Side-chain preferences of a minibinder against a bacterial cupin protein

The target is an (S)-ureidoglycine aminohydrolase cupin domain-containing protein from Microbacteriaceae, possibly a single domain of it.

Target sequence: MTAVEGLDPVVALAVDVPLDAVQVDDVLDGEPATGTVVLGEFDGREYGVWEITPGAMSDVENDEFFVVVAGAGSVEFLDDEVVVHLVPGSVMTLSAGARTIWTVTQTLRKVWMAT

Starting binder sequence: GLRAVIELLRELRDASSAELERWARRFIERFPEYGRELVALLKEAIRVAGRDPGDPESRRLDRTALRLAYFLNEVMRERRGETLEDRRRRKAER

In silico complex, binder last:
Amino acid sequence: MTAVEGLDPVVALAVDVPLDAVQVDDVLDGEPATGTVVLGEFDGREYGVWEITPGAMSDVENDEFFVVVAGAGSVEFLDDEVVVHLVPGSVMTLSAGARTIWTVTQTLRKVWMAT
Amino acid sequence: GLRAVIELLRELRDASSAELERWARRFIERFPEYGRELVALLKEAIRVAGRDPGDPESRRLDRTALRLAYFLNEVMRERRGETLEDRRRRKAER
């Protein structure tokens, strides 16, 4: 079945997200794996699903809006010195250049849009 | 060793991100060949030495270890010529 843009809704939790182990230089604890699936574009901005399994990883962010749909964890914003705890339903943005640590306790999935 | 790393974490547990980043830069500048070993010891400290999640001190040491490992890896990437902008760009292209 071929999706027609914007007219064939996707169930975010049902998306198959292939995962790869986080690069060794980005692993801070455990053996997290991540994956991204681009679902489409809106107004020239990509959106999709991202998933991470338990562990801790370092990252640097791009501009993004996201909603957590499954899992549990936290993200620390190193420059702001703030830890944000994430649960399903959490909504927030990421700013380009933000230096972050994702610490995941239950496989976490988010719907994201590049901004 | 691991004991020395745990003592280091206790010394740094109240450091700001800027102070930890500065510490990481000085460490790598002075001991460029030992950065990977220190990161490995920090990861080990998280896995085995701080395994009391009910203890606030243990959680604080684990957090400090994660932050310090981040900055050590970042400084080592910079010395290899990889910028944060390059990493962001590659990430966005996926």
């Amino acid at each position: 079945m071929t999706a027609v843009e914007g007219l064939d809704p996707v169930v975010a939790l049902a998306v198959d997200v292939p995962l790869d182990a986080v690069q060794v230089d980005d692993v801070l604890d455990g053996e997290p794996a991540t994956g991204t699936v681009v679902l489409g574009e809106f107004d020239g901005r990509e959106y999709g699903v991202w998933e991470i399994t338990p562990g801790a990883m370092s990252d640097v962010e791009n501009d993004e809006f996201f909603v957590v749909v499954a899992g549990a964890g936290s993200v620390e914003f190193l420059d702001d010195e703030v830890v944000v705890h994430l649960v399903p339903g959490s909504v927030m943005t990421l700013s380009a250049g933000a230096r972050t640590i994702w610490t995941v306790t239950q496989t976490l999935r988010k719907v994201w849009m590049a901004t | 060793g691991l004991r020395a790393v745990i003592e280091l974490l206790r010394e740094l547990r109240d450091a700001s991100s800027a102070e930890l980043e500065r510490w990481a830069r000085r460490f790598i500048e002075r001991f460029p060949e030992y950065g990977r070993e220190l990161v490995a010891l920090l990861k080990e400290a998280i896995r085995v030495a701080g395994r009391d999640p009910g203890d606030p001190e243990s959680r604080r040491l684990d957090r400090t270890a994660l932050r310090l490992a981040y900055f050590l890896n970042e400084v080592m990437r910079e010395r290899r010529g990889e910028t944060l902008e390059d990493r962001r760009r590659r990430k966005a292209e996926r």

The target site combines a strand surface bearing S58, V60, R99 and I101 with the loop leucines L28 and L78. It is rich in acidic residues, including D25, D26, D29, E76 and E81. The binder is a helical protein of 94 residues, and each mutant is made from and compared with the working design, the best so far. All structures, and all gains, losses and ties in binding, are computed rather than measured.

The first mutant, L84→V, shortens a helix 5 leucine resting against target V60 and R99. Its predicted binding outlook is neutral, and the edit is not kept. Valine still reaches V60, suggesting that the lost contact with R99 contributes little.

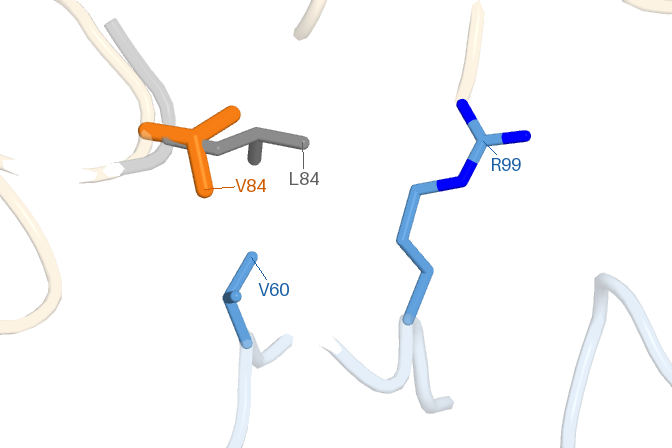
L84→V beside target V60 and R99, with the old side chain gray, the new one orange and target residues blue. In every panel, a dashed line is a polar contact in that particular model; only those that persist from model to model count as bonds in the text.

R63→K/E74→Y/K91→Y replaces residues that form salt bridges with target E76, R99, and D59 and E61, respectively. Of note, this set weakens predicted affinity. Binder K63 only grazes E76, Y74 lies against R99 without pairing charges, and Y91 finds another patch around target W50, E64 and W112. The new contacts apparently do not repay the lost salt bridges.

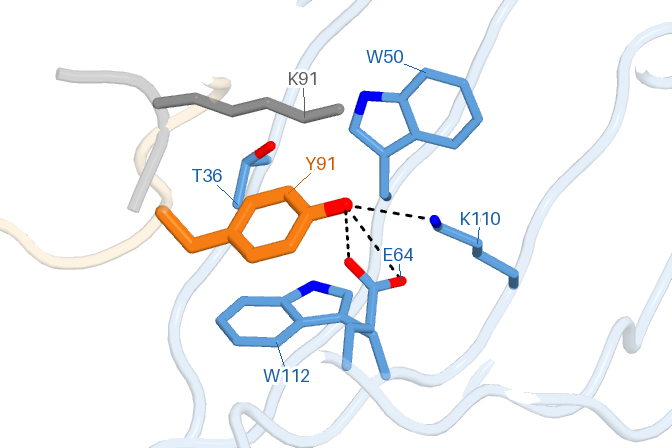
K91→Y with target T36, W50, E64, K110 and W112, the old binder overlaid on the new pose.

In K43→Q/R63→Y/R80→K, the original lysine touches target L28 and hydrogen-bonds to the V27 backbone, while the arginines pair with target E76 and D25. Following these edits, modelled binding is reduced. Binder Q43 keeps the backbone bond and K80 the salt bridge, so the likelier costs are the lost L28 contact and E76 pairing.

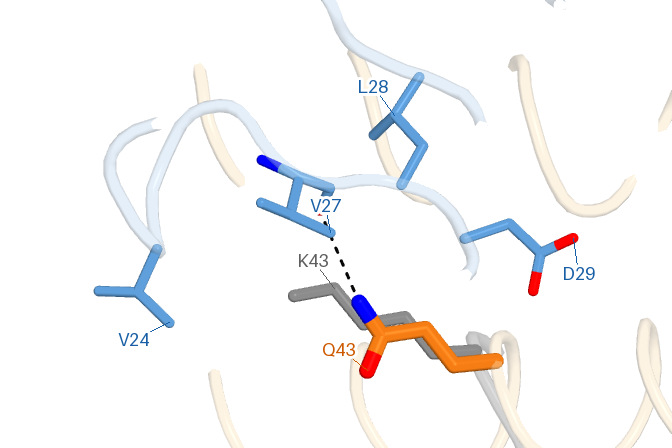
K43→Q with target V24, V27, L28 and D29.

Y70→F removes the hydroxyl from a helix 4 tyrosine that sits among target S58, L78, R99 and I101 and bonds to the D59 backbone. What this does to the binder is leave predicted affinity about unchanged, so tyrosine stays. Phenylalanine keeps the packing without the hydrogen bond, implying that the ring matters more.

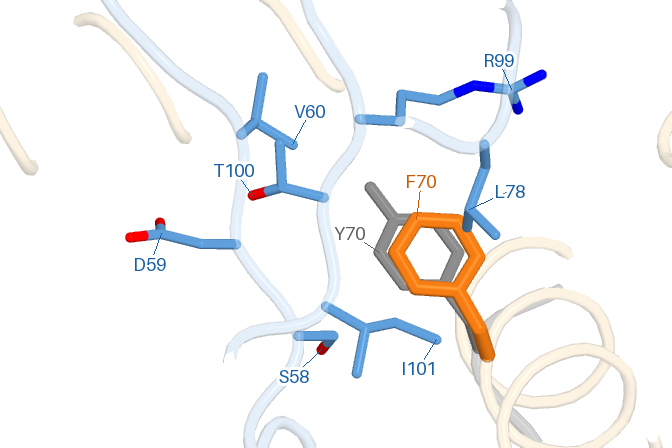
Y70→F among target S58, D59, L78, R99 and I101.

A49→L enlarges a helix 3 alanine that has no stable contact with the target. Once it is made, the predicted interaction is strengthened, and this mutant becomes the working design. Leucine makes no stable contact either, although binder K43 gains a bond to the target V24 backbone. The effect may be indirect, as contacts at position 49 do not explain it.

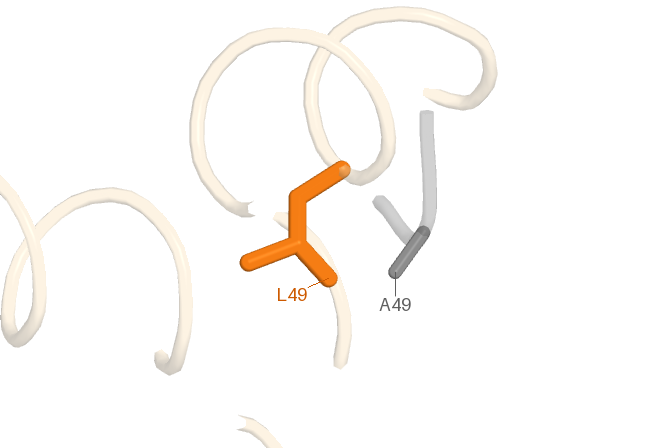
A49→L, the old binder overlaid on the new pose, with no target residue near enough to draw.

L66→I/L84→Y/R94→N changes leucines lying against target L28 and V60, respectively, and a terminal arginine with no steady partner. The computed outlook is strongly negative. Binder I66 adds contact with target I101, and Y84 with G97, but binder K43 leaves target L28, Y70 loses its backbone bond, and E74 loses its salt bridge. The new shapes may disturb how the binder seats.

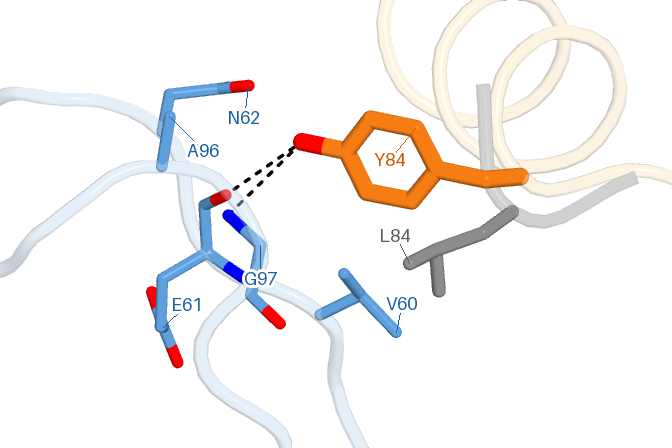
L84→Y with target V60, E61, N62, A96 and G97.

R36→I/R67→F/R77→E replaces arginines that respectively pair with target D25, lie against E76 and L78, and engage D25 and D26. This combination, we note, weakens predicted affinity. Binder F67 retains the packing, but I36 loses contact and E77 puts a carboxylate beside both aspartates. Lost attraction and added repulsion are plausible causes.

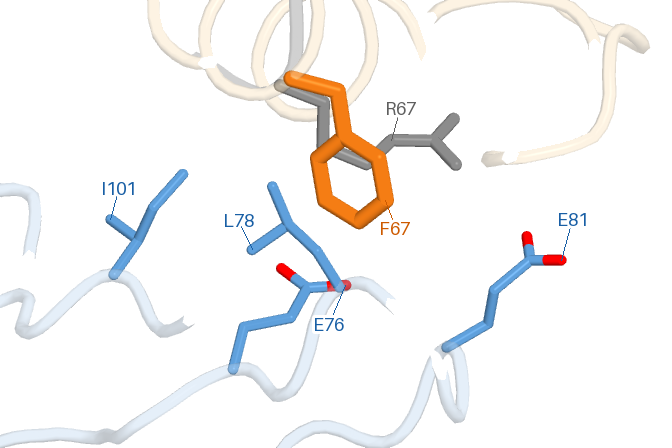
R67→F with target E76, L78, E81 and I101.

In I46→R/L66→I/N73→P, the original residues touch target D29, L28 and the D25 backbone, respectively. Following these edits, predicted binding is sharply reduced. Binder R46 makes only glancing contact, I66 shifts to target I101, and P73 loses the backbone bond; the E74 salt bridge also disappears. Proline may distort helix 4, though its effect is not isolated.

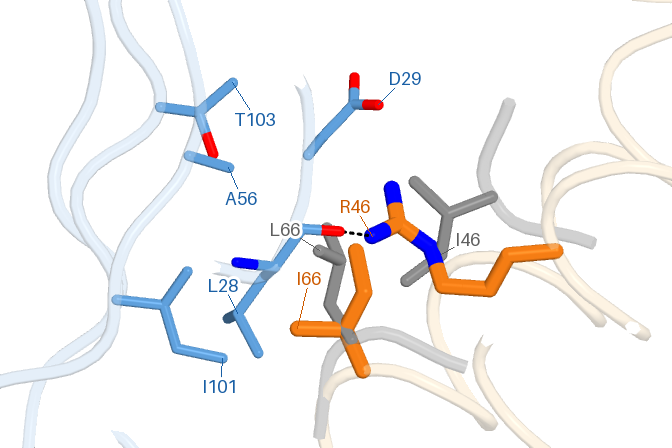
L66→I and I46→R with target L28, D29, A56, I101 and T103.

D62→R/Y70→W/R87→Y alters an aspartate without a steady partner, the tyrosine on the target's strands, and an arginine that pairs with target D26 and touches V60. Their effect on this binder is to raise predicted affinity, and all three join the working design. Binder R62 pairs with target D29. W70 extends the ring's packing to V60 and bonds to the target T100 backbone, while Y87 hydrogen-bonds to D26 and still touches V60. Better charge matching and a broader ring may outweigh the contacts that binder R77 loses, but no edit can be credited alone.

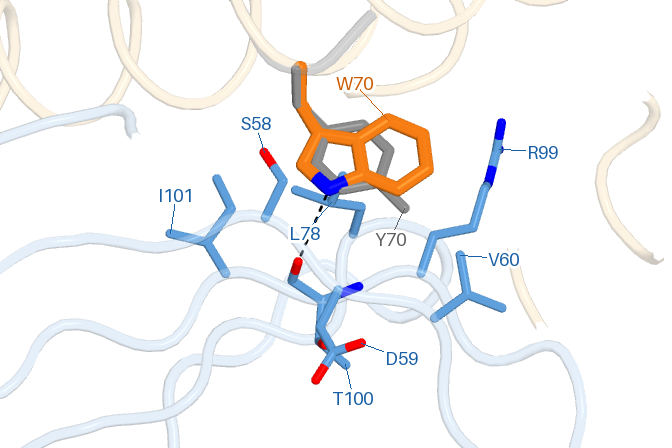
Y70→W among target S58, V60, L78, R99, T100 and I101.

R67→S truncates a helix 4 arginine that touches target L78 and pairs with E76 and E81. Once it is made, the modelled interaction is roughly preserved, and arginine is retained. Serine simply hydrogen-bonds to E76, so these salt bridges appear dispensable, perhaps because binder R63 gains a bond to the E81 backbone.

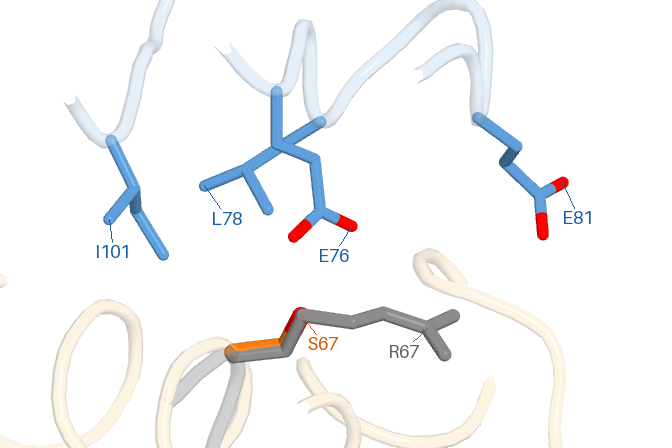
R67→S with target E76, L78, E81 and I101.

E74→Y/R88→L/R94→L replaces a salt-bridge partner of target R99, an arginine lying along target V60 to N62, and one that brushes target T36. The predicted outlook is negative. Binder Y74 scarcely reaches R99, L88 disengages, and L94 remains peripheral. The losses at 74 and 88 are the probable causes.

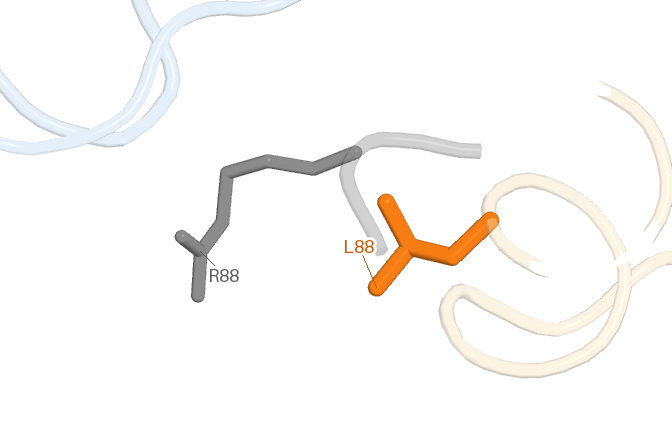
R88→L, the old binder overlaid on the new pose, with no target residue within drawing range.

R94→W changes only the terminal residue that brushes target T36. We note that it leaves predicted affinity essentially as is, and it is not adopted. Tryptophan merely skims target Q23, consistent with a position that contributes little.

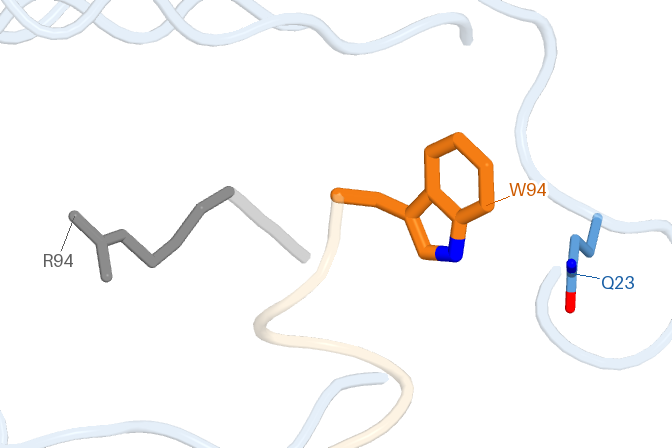
R94→W with target Q23, the old binder overlaid on the new pose.

In E21→K/A69→L/Y87→D, the glutamate pairs with target R99, the alanine grazes L28, and the tyrosine engages D26 and V60. Following these edits, computed binding is greatly reduced. Binder L69 makes fuller contact with L28, but K21 now sits near R99 and D87 near D26. Repulsion between like charges probably dominates.

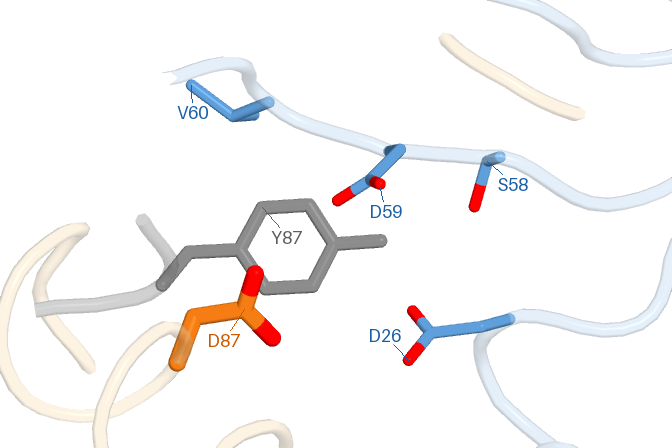
Y87→D with target D26, S58, D59 and V60.

W70→S/Y87→N/A92→Y removes the rings covering the target's strands and D26, and enlarges an alanine at the edge of target N62. What these edits do is lower predicted affinity. Binder S70 bonds to target S58 and touches I101, N87 hardly reaches V60, and Y92 engages N62, E64 and W112. These additions seem insufficient to replace the aromatic packing.

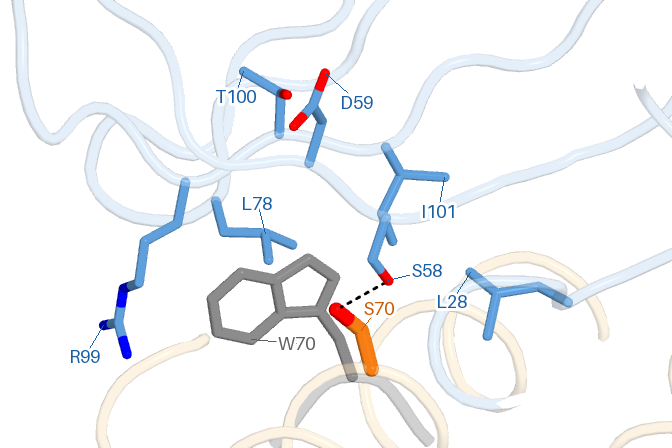
W70→S among target S58, L78, R99, T100 and I101.

S17→P/R67→L/K91→Q changes a helix 2 serine hydrogen-bonded to target L78 and E81, the arginine paired with E76 and E81, and a lysine now paired with target D26. Once these edits are made, the predicted interaction is undermined. Binder P17 and L67 keep only packing contacts, and Q91 bonds to target D59. Since serine at 67 is tolerated without salt bridges, the losses at 17 and 91 are likelier causes.

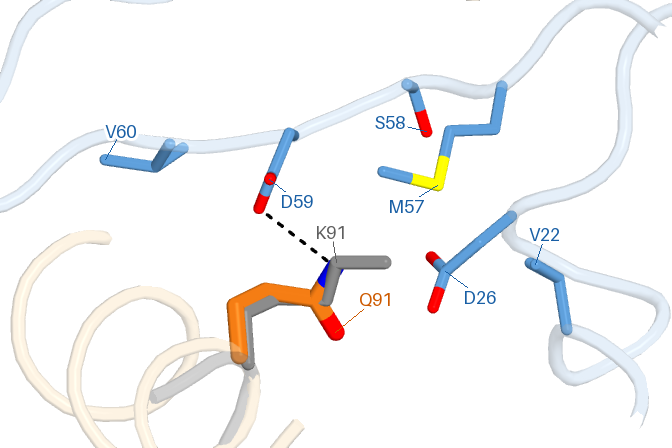
K91→Q with target D26, S58, D59 and V60.

S17→R/K43→E/E74→Y replaces the same serine, the lysine bonded to the target V24 and V27 backbone, and a glutamate paired with target R99. The modelled outlook is strongly negative. Binder R17 pairs with target D79 but approaches the positive R99, E43 loses the backbone bonds, and Y74 loses the salt bridge. Each may contribute; a charged glutamate side chain, for instance, cannot donate hydrogen bonds to backbone carbonyls.

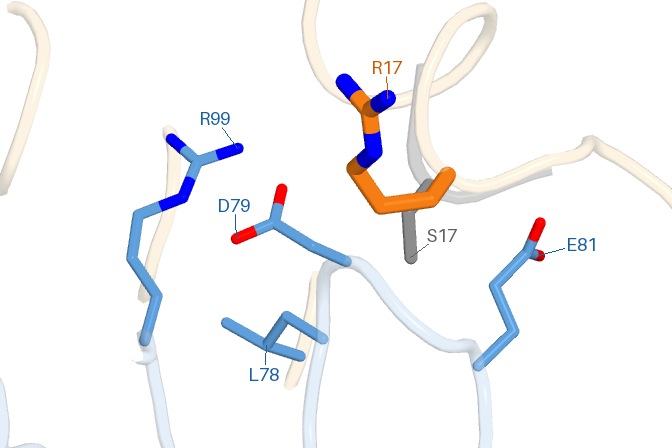
S17→R with target L78, D79, E81 and R99.

The best design overall carries A49→L/D62→R/Y70→W/R87→Y. It is predicted to bind far better than the starting binder, with a confidently modelled interface.

Final sequence: GLRAVIELLRELRDASSAELERWARRFIERFPEYGRELVALLKEAIRVLGRDPGDPESRRLRRTALRLAWFLNEVMRERRGETLEDYRRRKAER

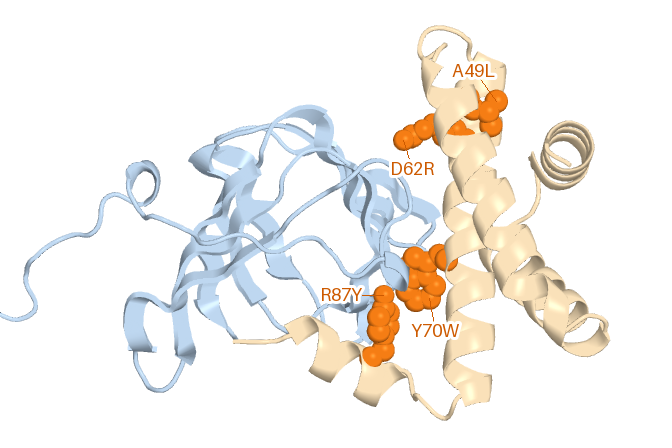
The final complex, with the target pale blue, the binder pale orange and side chains that differ from the start as orange spheres.

The predictions favor a binder that sets an aromatic ring at position 70 against the target's strands, flanked by L66 on target L28 and F71 on target L78. Phenylalanine matches tyrosine at 70, while tryptophan is favored in combination with R62 and Y87. Leucine at 49 helps without steady target contact.

Around this core, the favored design matches charges: binder R36, R62, R63 and K91 face target acids, while E21 and E74 face target R99. Binder S17, K43 and N73 hydrogen-bond to the target backbone, and R88 to target N62. These preferences rest on combined edits, whereas single edits show tolerance for serine at 67, valine at 84 and tryptophan at 94. The predictions disfavor mutants that put acids at 43, 77 or 87, place positive charges near target R99, break the E74 salt bridge, strip the rings from 70 and 87, or introduce proline at hydrogen-bonding positions in the helices.